Minibinder mutants against a WXG100 family protein

The target is a WXG100 family type VII secretion target from Bacillaceae.

Target sequence: MGINVSAAISQANQLRNYASQLRNLKSSLNGFKGNINSAWQATEVQYINQAIAEINRELNQIASKLDSVAPDIISVANQIKREEEAAARAAEEARRKAEEEARNRAKMNGPYPRFY

Starting binder: DGLIQLFADFLTSPEIQKFRSPKKVAEILKLLKSLDKAGDKWESLFKKLLEKHAGDKSPKAKKAIASFDDFMSPIKGR

Folding the sequences together gives this model.
Amino acid sequence: MGINVSAAISQANQLRNYASQLRNLKSSLNGFKGNINSAWQATEVQYINQAIAEINRELNQIASKLDSVAPDIISVANQIKREEEAAARAAEEARRKAEEEARNRAKMNGPYPRFY
Amino acid sequence: DGLIQLFADFLTSPEIQKFRSPKKVAEILKLLKSLDKAGDKWESLFKKLLEKHAGDKSPKAKKAIASFDDFMSPIKGR
Repeated sequence: MGINVSAAISQANQLRNYASQLRNLKSSLNGFKGNINSAWQATEVQYINQAIAEINRELNQIASKLDSVAPDIISVANQIKREEEAAARAAEEARRKAEEEARNRAKMNGPYPRFY
Repeated sequence: DGLIQLFADFLTSPEIQKFRSPKKVAEILKLLKSLDKAGDKWESLFKKLLEKHAGDKSPKAKKAIASFDDFMSPIKGR
């Protein structure tokens, strides 16, 4: 069938893992900033501090977008699965009704179909 | 490759493209490209700093270099 909800949940969880890794990168970045400023006091450190601020802003933006996308993937996958289950139930009901009507027609017409 | 490449590869996979939020995926891909550029700039700046302090073998310098590697390894696969 078209949608694999288990695969979609796995993909959403992988996005959440990436978000967690981005948060770990922010922690490493703060540690690096402290280490650089402790080790060297040169003008070049100021440029690195500016680059760190830029990277931190990008990490925050990406983490925010990931927090938005992962639940959307799960929600869409579950919605598609519910629609597939409803279609399957409707098809099963239609099949059962068709069989019942065929049996009722056979009773009304006897064991042989009518002649032309 | 590193985290950025793995993430970009995941976001362009056929399974992700089936979902209703293609605009959010495109926005994340744009941000990943921006992060990659910022990482390249940062790496270049740090390499210039290392060249300026090439003889510094102090514990503080070694710790700073190690923390750079810790940060860059997940990003670039180094």

Nothing here is measured: every structure and outcome is a computed prediction.

1. Introduced into the starting binder, our baseline, F10→D + K60→R is a predicted setback for binding. In helix 1, F10 lies against target Q11, Q14, L15 and Y18, while K60 in helix 4 meets target A39. The mutant cannot be placed reliably. Burying a charge where a ring sat may be costly, but the mutations are not separated.

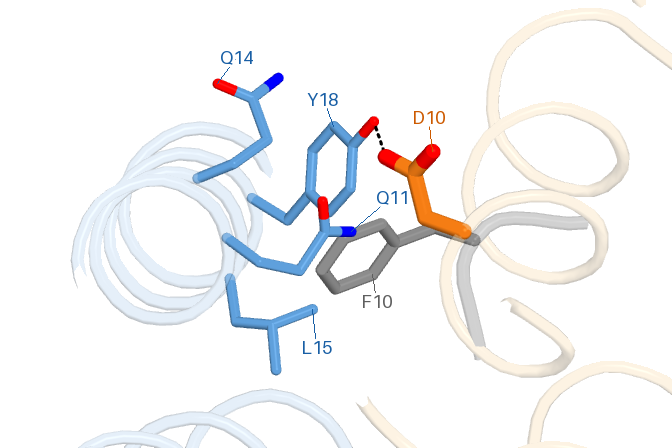
F10→D beside target Q11, Q14, L15 and Y18, with the old side chain gray, the new one orange and target residues blue. In every panel, a dashed line is a polar contact in that particular model; the text goes by what most predictions agree on, which may be fewer bonds.

2. K41→N + K63→L: modelled binding deteriorates sharply versus the baseline. K41 in helix 3 only grazes target E54, and K63 in helix 4 rests on target N35. The mutant has no dependable docked structure, and these modest contacts do not explain so large a loss.

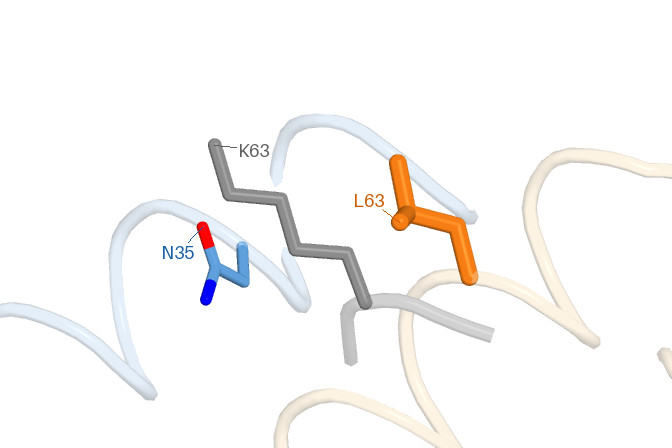
K63→L near target N35, with the mutant overlaid on the baseline's pose.

3. Compared with the baseline, the binder carrying F19→W + I75→V shows essentially no change in predicted affinity. In helix 2, W19 keeps target A8 and I73, trades V76 for I3 and A77, and hydrogen-bonds to Q11. In helix 4, V75 still meets target L25. Extra contacts, then, need not bring a gain.

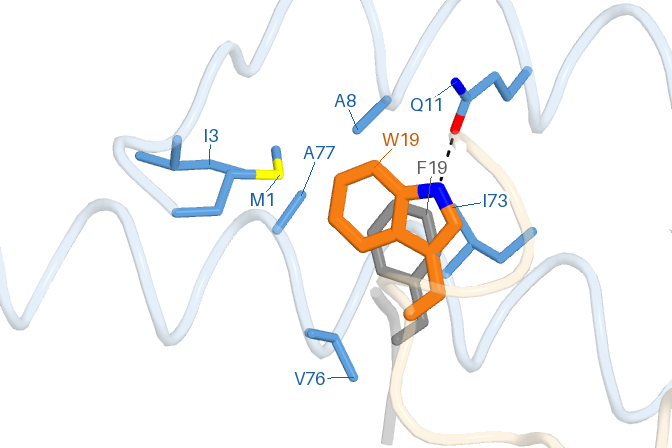
F19→W among target I3, A8, Q11, I73, V76 and A77.

4. Per the model, L3→N probably impairs recognition of the target. This helix 1 leucine sits against target Y18 and Q21, and with asparagine the binder's placement becomes uncertain. The amide may fit poorly here, though that need not apply to every polar side chain.

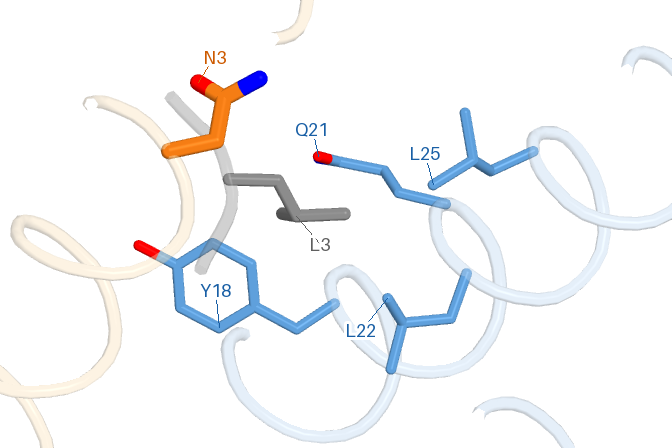
L3→N beside target Y18, Q21, L22 and L25.

5. Computed affinity following K60→E turns out about the same. Glutamate leans on target A39 just as lysine does, which suggests that charge matters little at this position.

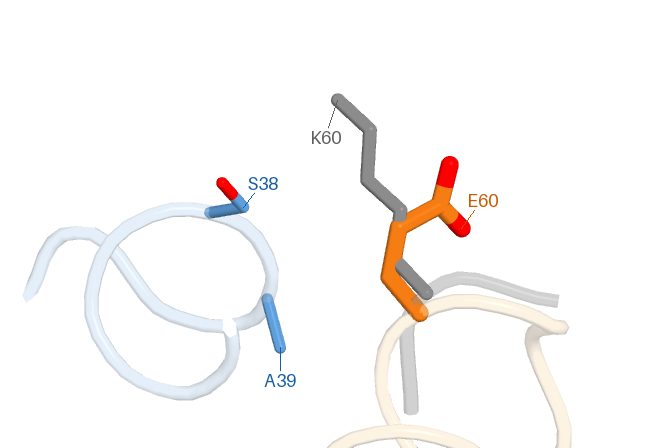
K60→E next to target S38 and A39.

6. Introduced into helix 1, L6→K is a neutral change for predicted binding. Leucine only brushes target Y18, whereas lysine settles against it. Elsewhere, binder F71 gains target S28 and binder L35 loses target I62. Our baseline is still the starting design.

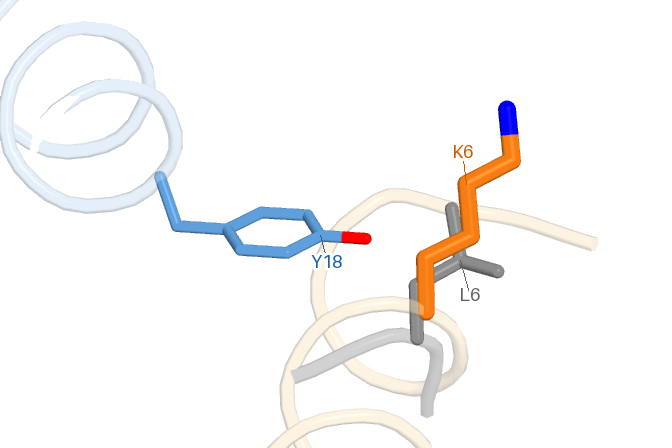
L6→K beside target Y18.

7. I75→L: predicted binding improves over the baseline. Both isomers touch target L25, but now binder L3 also reaches target L22, and binder F71 reaches target S28. Leucine's branching may seat helix 4 more comfortably on this nonpolar patch. We carry L75 forward.

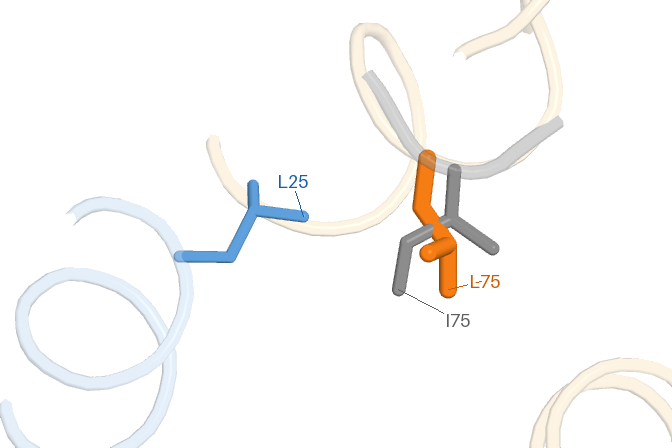
I75→L against target L25.

8. Compared with the new baseline, the binder carrying H53→D + S67→I shows a large loss of predicted affinity. H53 in helix 3 lies on target W40, while S67 in helix 4 touches target F32 and hydrogen-bonds to N35. No reliable complex emerges. Aspartate lacks the ring and isoleucine the hydroxyl, so either could be responsible.

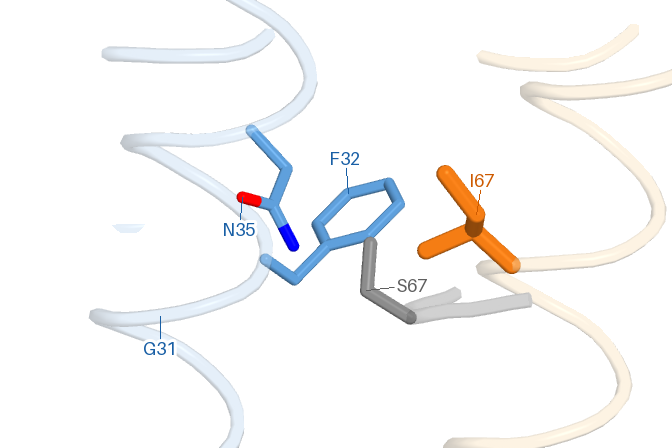
S67→I beside target G31, F32 and N35.

9. Per the model, S67→Y probably impairs recognition severely. Again the binding arrangement is unresolved, but here position 67 changes alone. Serine's place beside target F32 and N35 seems to suit a small hydrogen-bonding residue and leave little room for bulk.

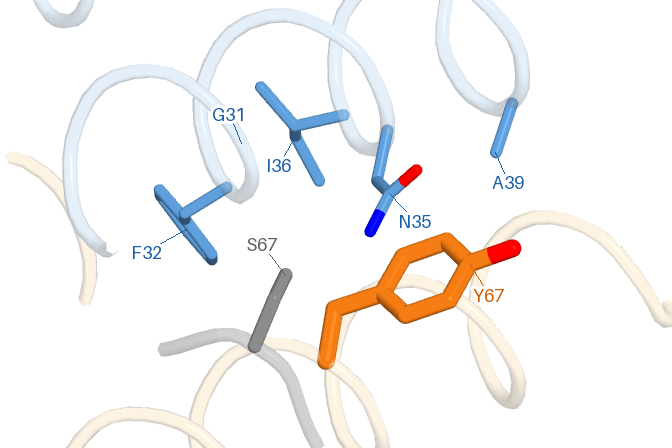
S67→Y with target G31, F32, N35, I36 and A39.

10. Predicted affinity following I28→W + W42→L turns out much higher. Both sit in helix 3. W28 meets the same target residues as isoleucine, K65, L66 and V69, perhaps covering them more fully. L42 keeps target F32, A51 and I55 but releases L29. Binder F46 gains target W40, while binder K24 loses its hydrogen bond to target S68 and its salt bridge to D72. A better nonpolar fit may outweigh those losses, though we cannot divide the credit. Both mutations join the baseline.

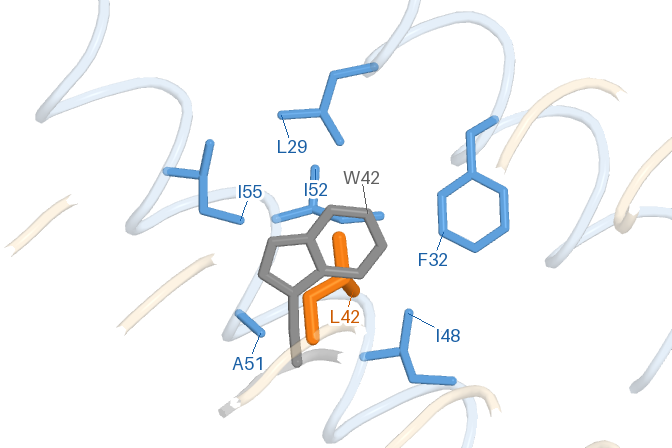
W42→L among target L29, F32, I48, A51, I52 and I55.

11. Introduced into this baseline, L3→S + L32→Y is neutral for modelled binding. S3 swaps leucine's packing against target Y18, Q21, L22 and L25 for a hydrogen bond to Q21. In helix 3, L32 skims target I62, and Y32 finds no lasting partner. The new bond may compensate in a way asparagine could not, but the baseline also differs.

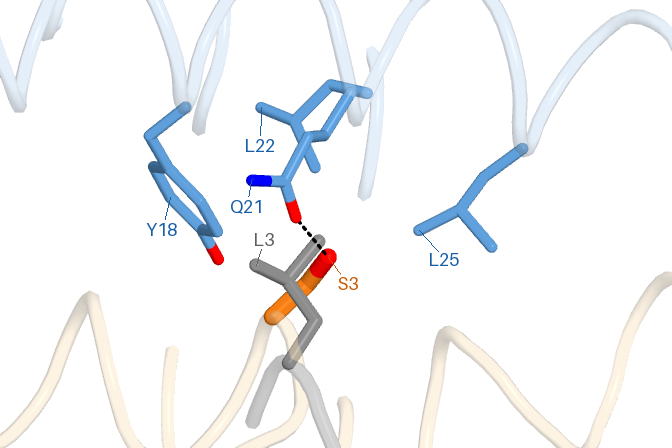
L3→S beside target Y18, Q21, L22 and L25.

12. L11→M + L35→F: computed binding holds steady versus the baseline. Position 11 in helix 1 makes no stable target contact either way. In helix 3, F35 keeps target L59 and I62 and adds I55, but loses the backbone hydrogen bond to E58. This patch apparently accepts a nonpolar ring.

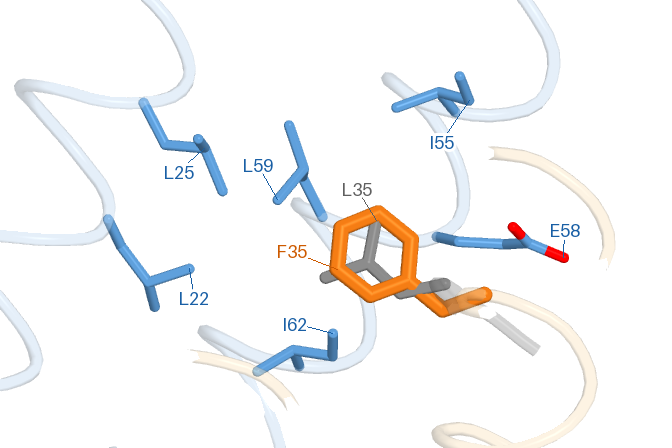
L35→F near target I55, E58, L59 and I62.

13. Against the baseline, the binder carrying L42→I + F71→N shows a steep drop in expected affinity. I42 keeps target A51 and gains I52 but loses F32 and I55. In helix 4, F71 spans target L25, S28, L29 and I55, whereas N71 reaches only S28 and F32. Both give up hydrophobic packing, so either may contribute.

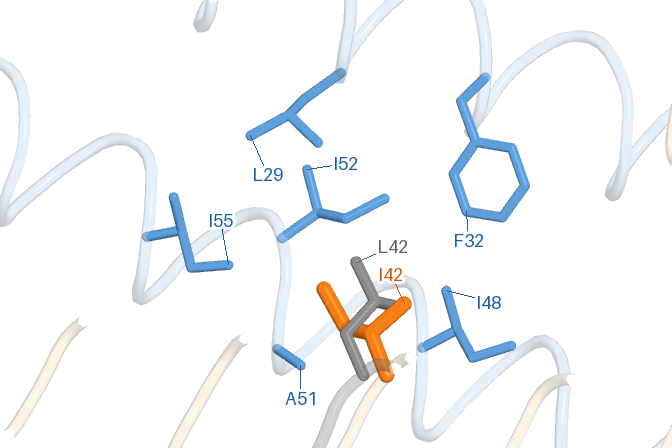
L42→I among target L29, F32, I48, A51, I52 and I55.

14. Per the model, F19→Y probably leaves recognition intact. The ring stays on target I73 and exchanges A8 for V76. Together with the tryptophan mutant, this suggests that the site accepts different aromatics.

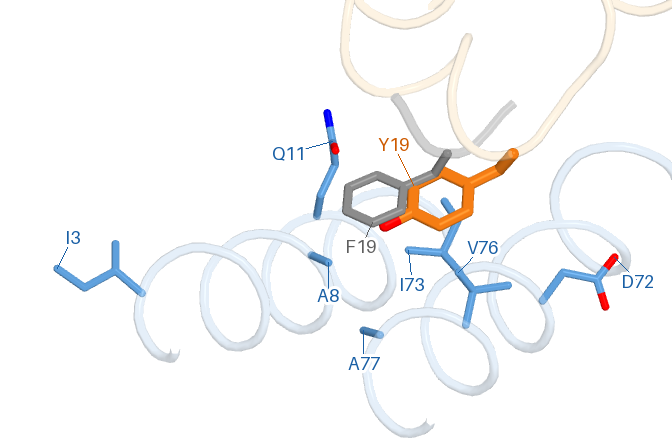
F19→Y near target A8, I73 and V76.

15. Modelled affinity following F19→L + L35→Y turns out far lower. L19 leaves target A8 and I73 and touches only V76. Y35 lies against target E58, L59 and I62, without the backbone hydrogen bond. Phenylalanine is tolerated at 35 despite losing that bond, so the likelier suspects are the added hydroxyl and the missing ring at 19.

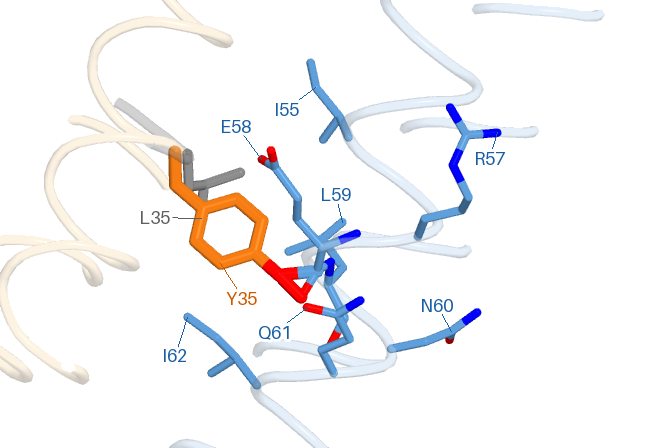
L35→Y near target I55, E58, L59 and I62.

16. Introduced into the baseline, K60→V + L75→R is a major setback for predicted binding. V60 retains target A39, but R75 scarcely reaches target L25, where leucine sat. Since position 60 tolerates glutamate, the charge at 75 is the more plausible cause, though it is not tested alone.

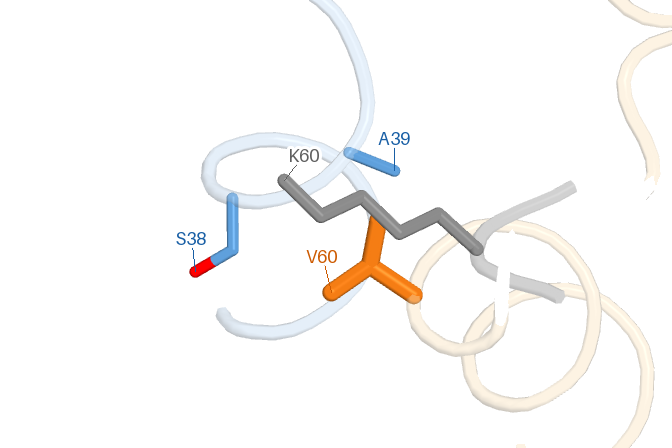
K60→V next to target S38 and A39.

17. L50→F + F68→W: computed binding deteriorates greatly versus the baseline. In helix 3, F50 loses leucine's contact with target W40, while W68 in helix 4 stays on target F32. Farther off, binder L3, F10 and F19 lose target Y18, Q14 and A8, respectively. Added bulk at either site may shift the whole binder.

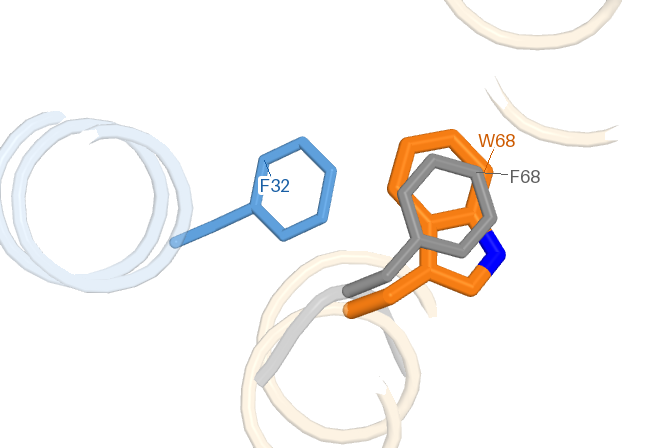
F68→W against target F32.

The best design overall is mutant 10, which carries I28→W + W42→L + I75→L and is predicted to bind far better than the start.

Its sequence: DGLIQLFADFLTSPEIQKFRSPKKVAEWLKLLKSLDKAGDKLESLFKKLLEKHAGDKSPKAKKAIASFDDFMSPLKGR

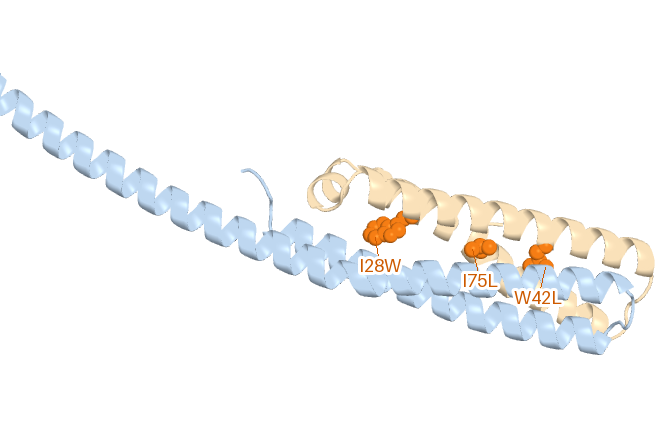
The final complex, with the target pale blue, the binder pale orange and side chains that differ from the start as orange spheres.

So what does this target want? The predictions favor a long, closely fitted hydrophobic face along its helices. Binder F7 and F10 cover target L15 and Y18, and an aromatic at binder position 19 meets target I73. In helix 3, they favor tryptophan at 28 paired with leucine at 42, and accept leucine or phenylalanine at 35. Binder F46, L49, L50 and H53 gather around target W40. In helix 4, they favor a small serine at 67 bonding to target N35, with binder F68 on target F32, and binder F71 and L75 over target L25. Binder positions 6 and 60 have some freedom in charge.

The predictions argue against tyrosine at binder position 67 and asparagine at 3. Less certainly, because these mutations come in pairs, they also favor keeping charge away from 10, 53 and 75, polar groups away from 35 and 71, and extra bulk away from 50 and 68, while retaining the lysines at 41 and 63.